User: The target is 24900_t:CDS:1 from Cetraspora pellucida.

Target sequence: MSDIENASSSKNKETDTASESSNDSNLETKKIILFDKIDKIHKSIENKENVDFDKTIEILKQVTDLTITDYNRVYNAQNETIDALKLINLNLACEVQYYKGCLFEELI

Starting minibinder: MRRAAADAEAIEEFRRLLATGDIEEVIRFFLSVAHGVLSGLDDPDIYDNYPAFRYGFEILLIALEYFERRREARARARA

The predicted pose of the binder on its target:
């Protein structure tokens, strides 16, 4: 008797979730993923395995990008703080150029 | 504009670590800093505690340049 008249057609739960609240959960999810990646590299070091430089750089870049994104989000609330950080970031970029020169000399 | 002795101490400590040449120790340090920065995201107290955030962020930028140069060198050697 498979003439199941399952007229349960009222299961139209395709309501438009017009809220974009997934952005905040996206930050939490990204933090969890990055923590897991960091732990994996720690385990590789403990096991004397080769450290994947590409993964290490990717992790550092993703943390930096996430930090910058969160700063931009706060920017409207604390413009004075954001302006100070931008100035420090510019000065740090200059210092990085100097340290790159020192590191290059040491690697030769 | 008191870049404070804390900033100078942090950079000096980082330079000393790089001078050891121990790549595993360098990576542990950068990941520890990245872990700290990551833990503080979305925390307004961290952003109000400007020196601690600036310390970690500055080190992350330096780390990125350091590892980019090493990745380039490794790619050239393998190509």
């Amino acid at each position: 008797m498979s003439d199941i008249e399952n007229a349960s057609s009222s299961k139209n739960k395709e309501t438009d979730t017009a809220s974009e609240s997934s952005n905040d959960s996206n930050l939490e999810t990204k933090k969890i993923i990055l923590f897991d990646k960091i732990d994996k590299i720690h385990k590789s070091i403990e096991n004397k395995e080769n450290v994947d430089f590409d993964k290490t750089i990717e992790i550092l870049k993703q943390v930096t990008d996430l930090t910058i994104t969160d700063y931009n989000r706060v920017y409207n609330a604390q413009n004075e703080t954001i302006d100070a950080l931008k100035l420090i970031n510019l000065n740090l970029a200059c210092e990085v150029q100097y340290y790159k020169g020192c590191l290059f000399e040491e690697l030769i | 504009m008191r870049r404070a002795a804390a900033d100078a101490e942090a950079i000096e400590e980082f330079r000393r670590l790089l001078a050891t040449g121990d790549i595993e120790e360098v990576i542990r340090f950068f990941l520890s800093v990245a872990h700290g920065v990551l833990s503080g995201l979305d925390d307004p107290d961290i952003y109000d505690n400007y020196p601690a955030f600036r310390y970690g962020f500055e080190i992350l930028l330096i780390a990125l340049e350091y590892f980019e140069r090493r990745r380039e060198a490794r790619a050239r050697a393998r190509a």

Model: All structures and binding effects discussed here are inferred by computation, not measured.

User: The first step is L64F. What happens to the binder?

Model: Binder Leu64, in helix 4, rests against target Leu60, Lys61 and Thr64. With phenylalanine, predicted affinity decreases, so the starting design remains the baseline. The variant has no reliable binding pose, but the ring may be too bulky for the space leucine occupies.

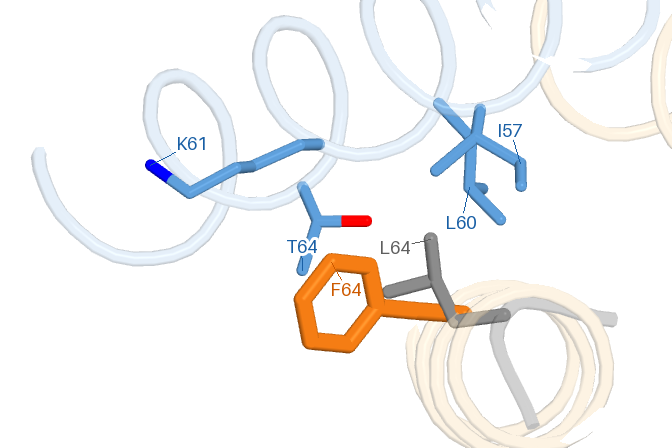
Binder change L64F, with the old side chain in gray, the new one in orange, and target Ile57, Leu60, Lys61 and Thr64 in blue. Only one of the repeated predictions is pictured each time, with dashes for its possible hydrogen bonds; a bond that most other predictions lack is treated as absent in the text.

User: What about E24D in helix 2?

Model: Binder Glu24 only grazes target Ile45. Predicted binding is stronger with aspartate, and this becomes the baseline. The shorter side chain keeps its charge and brushes target Ile45 and Val51, contacts too faint to explain the gain.

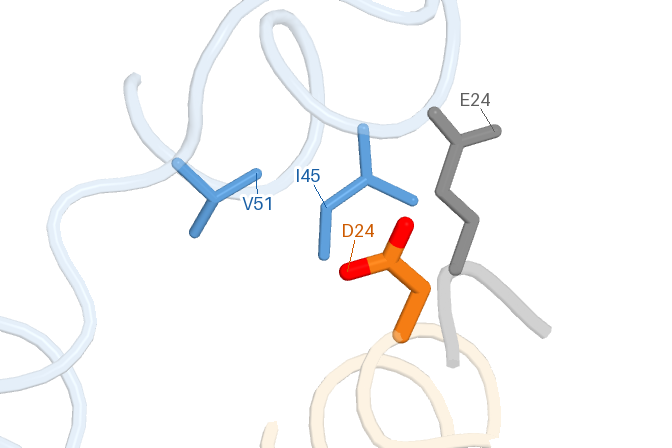
E24D beside target Ile45 and Val51.

User: How does F57L fare?

Model: Binder Phe57, in helix 4, lies against target Thr67 and Ile68. Predicted affinity is about the same, so phenylalanine stays. Leucine reaches both residues, suggesting that a nonaromatic hydrophobic group can serve here. Elsewhere, binder Tyr47 loses its hydrogen bonds to target Asp70 and Tyr71, while binder Tyr50 gains one to Tyr71.

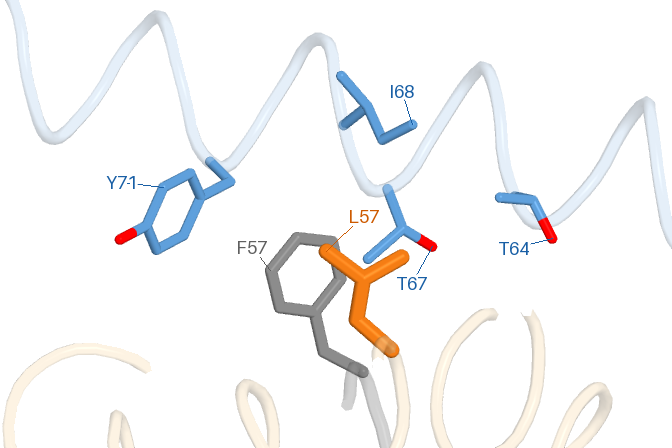
F57L with target Thr64, Thr67, Ile68 and Tyr71.

User: And V37F?

Model: Binder Val37, in helix 2, contacts target Thr67. The modelled interface improves, and the change joins the baseline. Phenylalanine meets the same threonine, while binder Phe53 and Tyr50 gain contacts with target Thr67 and Tyr71, respectively. The larger side chain may fill spare room and help settle its neighbors.

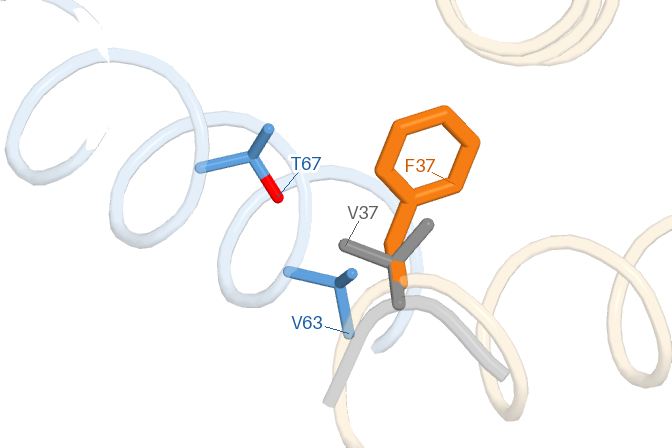
V37F near target Val63 and Thr67.

User: What happens with L41Y and Y47K together?

Model: Binder Leu41, in a loop, touches target Leu27, Lys31, Leu66 and Asp70. Binder Tyr47, in helix 3, lies against target Asp70, Tyr71 and Val74, hydrogen bonding to Asp70 and the Tyr71 backbone. Predicted binding is much weaker, and neither change is kept. No dependable pose emerges. Tyrosine may crowd the loop, or lysine may fail to replace the ring's packing and hydrogen bonds; this step cannot separate the two.

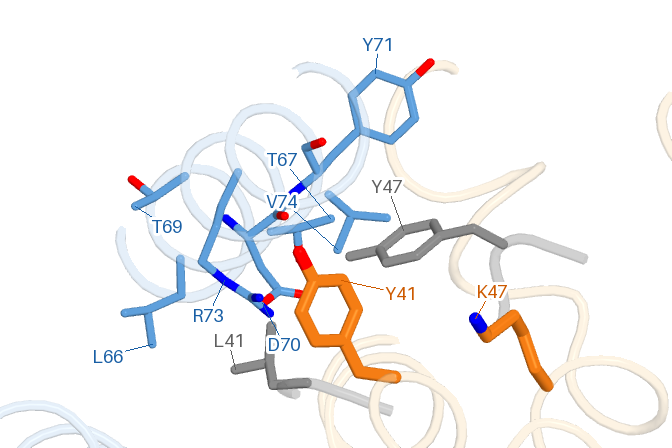
L41Y and Y47K laid onto the earlier design's pose, near target Leu66, Thr67, Asp70, Tyr71 and Val74.

User: What does S39G do?

Model: Binder Ser39, in helix 2, has only glancing contact with target Lys31 and Phe35. The modelled interface deteriorates sharply, so serine stays. The variant cannot be placed with confidence. Such light contacts do not explain the loss, but glycine's flexibility may destabilize the helix.

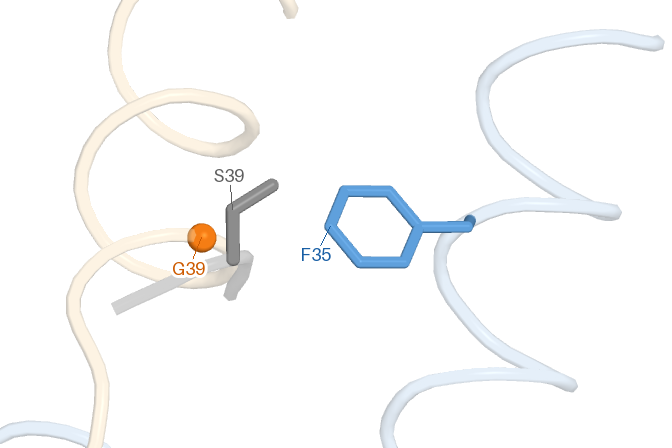
S39G next to target Phe35.

User: How about F57Y?

Model: In the current baseline, binder Phe57 sits against target Thr64, Thr67 and Ile68. Predicted affinity decreases greatly, and the change is dropped. There is no trustworthy pose to inspect. Since leucine is tolerated, the likely problem is tyrosine's hydroxyl, which may clash or be buried without a hydrogen-bond partner.

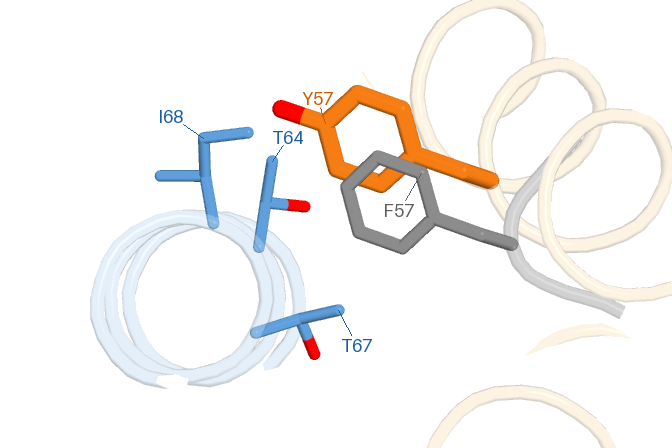
F57Y with target Thr64, Thr67 and Ile68.

User: What follows from F30S?

Model: Binder Phe30, in helix 2, just brushes target Leu60. Predicted affinity increases, and serine enters the baseline. Despite being smaller, it makes firmer contact with Leu60. Removing a bulky ring that contributes little may let the helix sit more comfortably against the target.

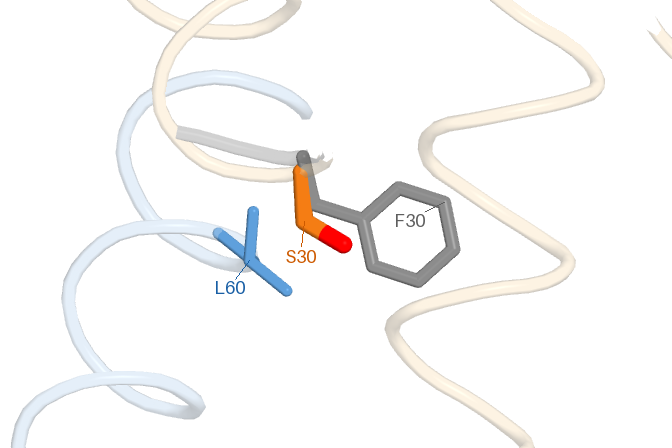
F30S beside target Leu60.

User: And F53V on the binder?

Model: Binder Phe53, in helix 4, leans on target Thr67 and Tyr71. Predicted binding is weaker, leaving the baseline as it is. Valine makes no consistent contact with the target, probably because it is too short to span the gap.

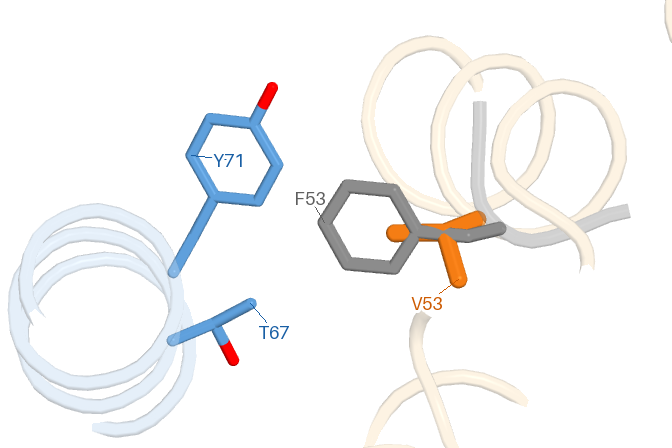
F53V near target Thr67 and Tyr71.

User: What is the effect of I23V?

Model: Binder Ile23, in helix 2, touches the target's Phe53. Predicted affinity is essentially unchanged, and isoleucine is retained. Valine has no persistent target contact, and binder Asp24 loses touch with target Ile45. A new salt bridge between binder Arg74 and target Asp54 may offset those losses.

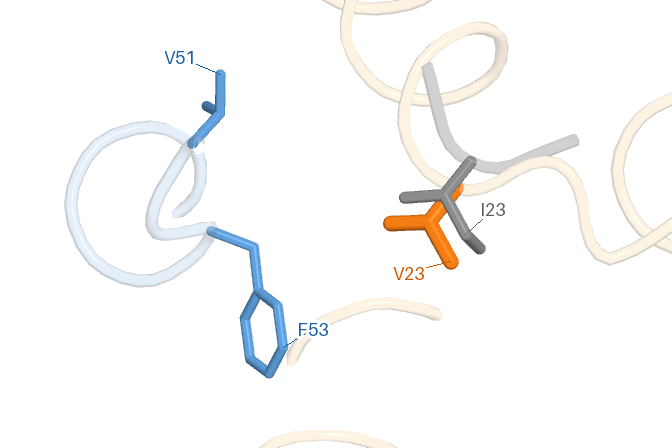
I23V with target Val51 and Phe53.

User: How do F53L and R70M fare together?

Model: Both sit in helix 4, where binder Phe53 contacts target Thr67 and Tyr71, and binder Arg70 lies against the target's Phe53. The modelled interface deteriorates, so the pair is discarded. Leucine only skims Thr67 and Tyr71, whereas methionine preserves arginine's contact. Binder Leu41 gains contact with target Thr67, but binder Tyr47 loses its hydrogen bond to the target Tyr71 backbone. Reduced packing at binder position 53 is a plausible cause, though this step alone cannot establish it.

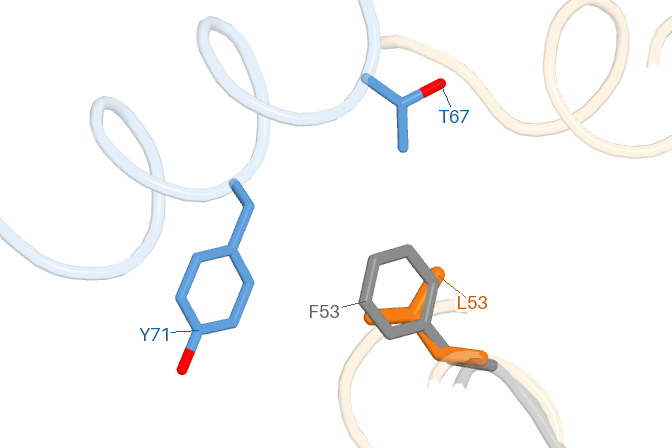
F53L near target Thr67 and Tyr71, with the old binder laid onto the new pose.

User: What about R70M alone?

Model: Binder Arg70 again starts against target Phe53. Predicted binding holds about level, and the baseline keeps arginine. Methionine maintains the contact, and binder Leu38 picks up target Lys31. This points to F53L as the cause of the previous loss, consistent with both valine and leucine lacking the ring's reach.

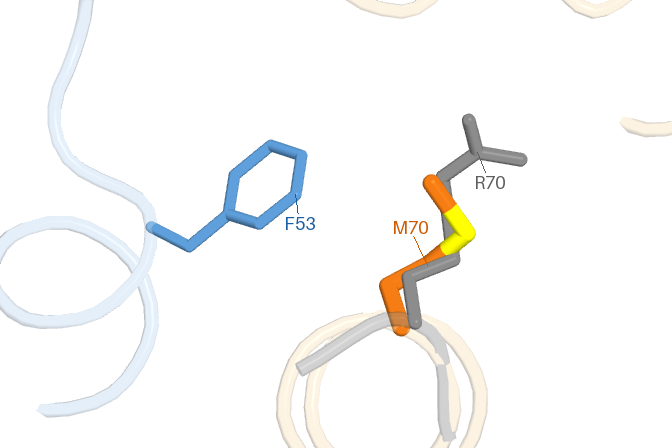
R70M beside target Phe53.

User: How does Y50E turn out?

Model: Binder Tyr50, in helix 4, rests on target Tyr71. The modelled interface is about as good as before, and the change is not adopted. Glutamate makes no lasting target contact, suggesting that this ring is dispensable. Meanwhile, binder Asp42 switches its salt bridge from target Arg73 to Lys31, and binder Tyr47 loses its bond to the target Tyr71 backbone.

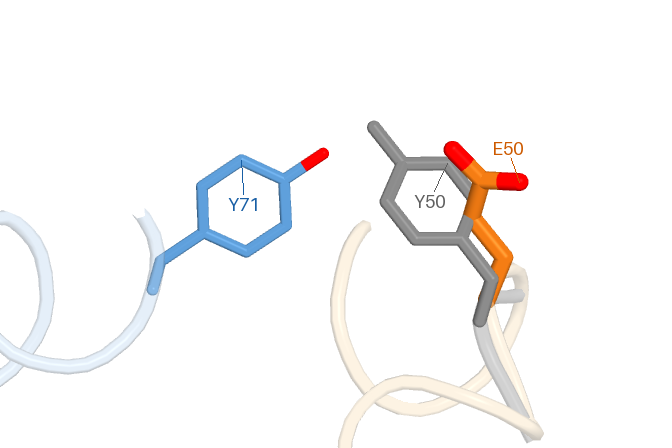
Y50E next to target Tyr71.

User: What if R28S is combined with R74L?

Model: Binder Arg28, in helix 2, contacts target Ile45, and binder Arg74, in helix 4, contacts target Phe53. Predicted affinity hardly moves, so both arginines stay. Serine lightly touches target His42 and Ile45, while leucine still meets Phe53. Both arginines face hydrophobic partners, so their charges probably matter little here.

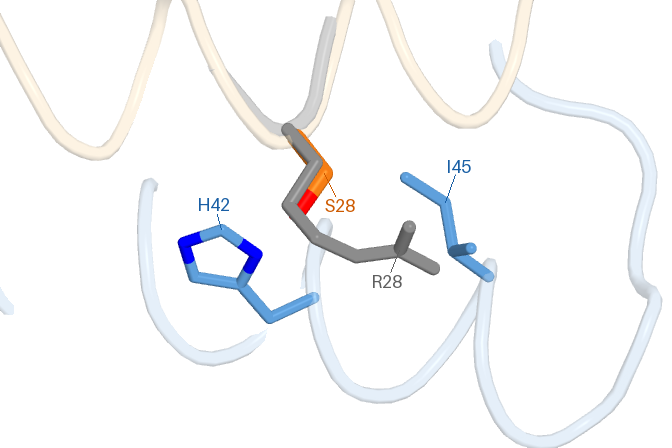
R28S with target His42 and Ile45.

User: And I27A with D42E?

Model: Binder Ile27, in helix 2, touches target Ile45, Val51 and Thr56. Binder Asp42, in the loop, forms a salt bridge with target Arg73 but sits near the like-charged Asp70. Predicted binding is stronger, and both changes enter the baseline.

Alanine keeps only the Val51 contact. Glutamate loses the salt bridge, lies against target Leu27 and makes a backbone hydrogen bond to Asp70, though it approaches another negative charge, target Asp24. Binder Arg71 gains contact with target Phe53, while binder Ser30 loses target Leu60. Less bulk in the helix or a better seated loop could explain the gain, but neither change is isolated.

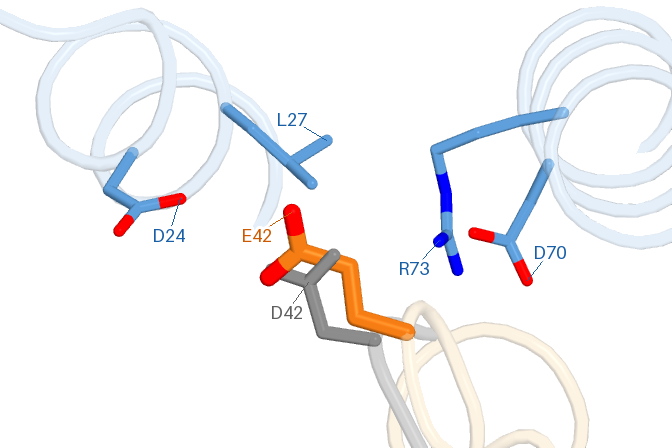
D42E among target Asp24, Leu27, Asp70 and Arg73.

User: What do I23F and L38F do together?

Model: Both are in helix 2, with binder Ile23 against target Val51 and Phe53, and binder Leu38 against target Leu34, Phe35 and Val63. Predicted affinity decreases steeply, and the baseline stands. No convincing pose is found. Either ring might overfill a site already occupied by a smaller hydrophobic side chain, and their effects cannot be told apart.

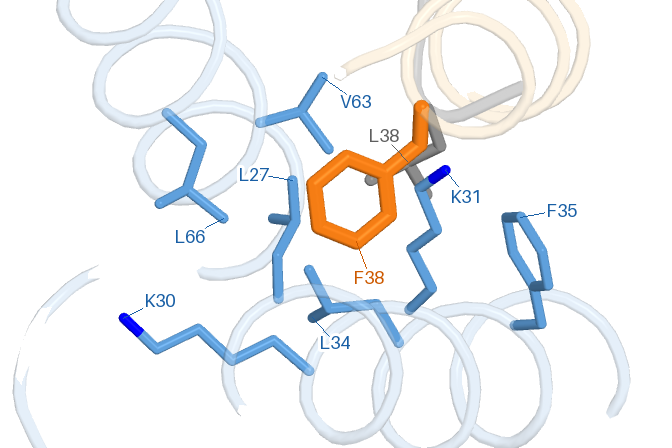
L38F with target residues including Lys31, Leu34, Phe35, Val63 and Leu66.

User: How about R74K?

Model: Binder Arg74 lies along target Phe53. Predicted binding is much the same, so the change is not carried forward. Lysine keeps that contact, and binder Tyr50 gains one with target Tyr71. As with leucine earlier, a stretch of hydrocarbon seems sufficient at this position.

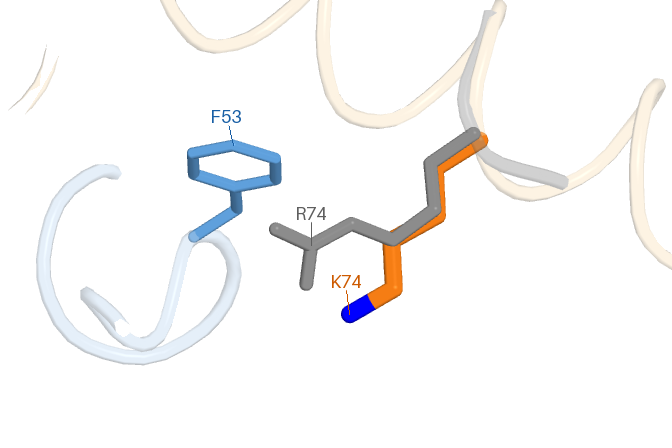
R74K beside target Phe53, with the old binder laid onto the new pose.

User: Which design is best overall?

Model: It is the baseline carrying E24D, I27A, F30S, V37F and D42E. Its predicted binding is much stronger than that of the starting design, and its interface is modelled with confidence.

Final sequence: MRRAAADAEAIEEFRRLLATGDIDEVARFSLSVAHGFLSGLEDPDIYDNYPAFRYGFEILLIALEYFERRREARARARA

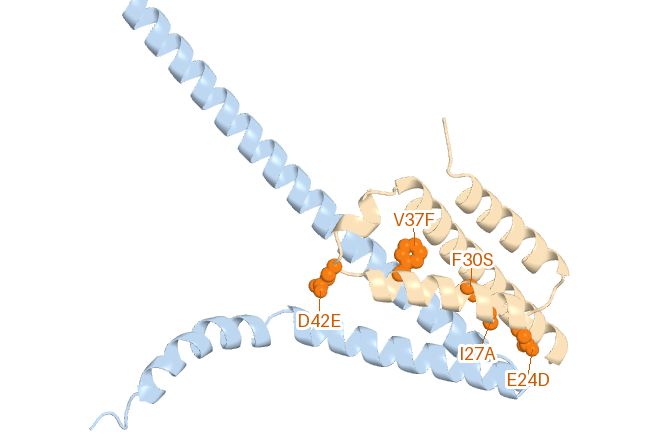
The whole final complex, with the target in pale blue, the binder in pale orange, and side chains that differ from the start as orange spheres.

User: What does this target want from a binder?

Model: The predictions favor a long, mostly hydrophobic face with side chains sized to each site. In binder helix 2, Leu31 meets target Ile38, Ile41 and Ile59, while binder Leu38 meets target Leu34, Phe35 and Val63. In helix 4, binder Leu64 and Phe67 cover the patch around target Ile57 and Leu60. Binder Leu31 and Phe67 are never varied, so their roles are inferred from contacts alone.

Around target Thr67 and Tyr71, the predictions favor phenylalanine at binder positions 37 and 53, and phenylalanine or leucine at 57. Binder Tyr47 adds hydrogen bonds to target Asp70 and the Tyr71 backbone, and binder Glu68 and Arg71 form salt bridges with target Lys61 and Asp54, respectively. Elsewhere on the binder, aspartate is favored at 24, serine at 30, and alanine at 27 together with glutamate at 42. Positions 28, 50, 70 and 74 tolerate the replacements tried.

The predictions argue against phenylalanine at binder position 64, tyrosine at 57, glycine at 39 and smaller aliphatic side chains at 53. They also disfavor L41Y with Y47K and I23F with L38F, each judged only as a pair.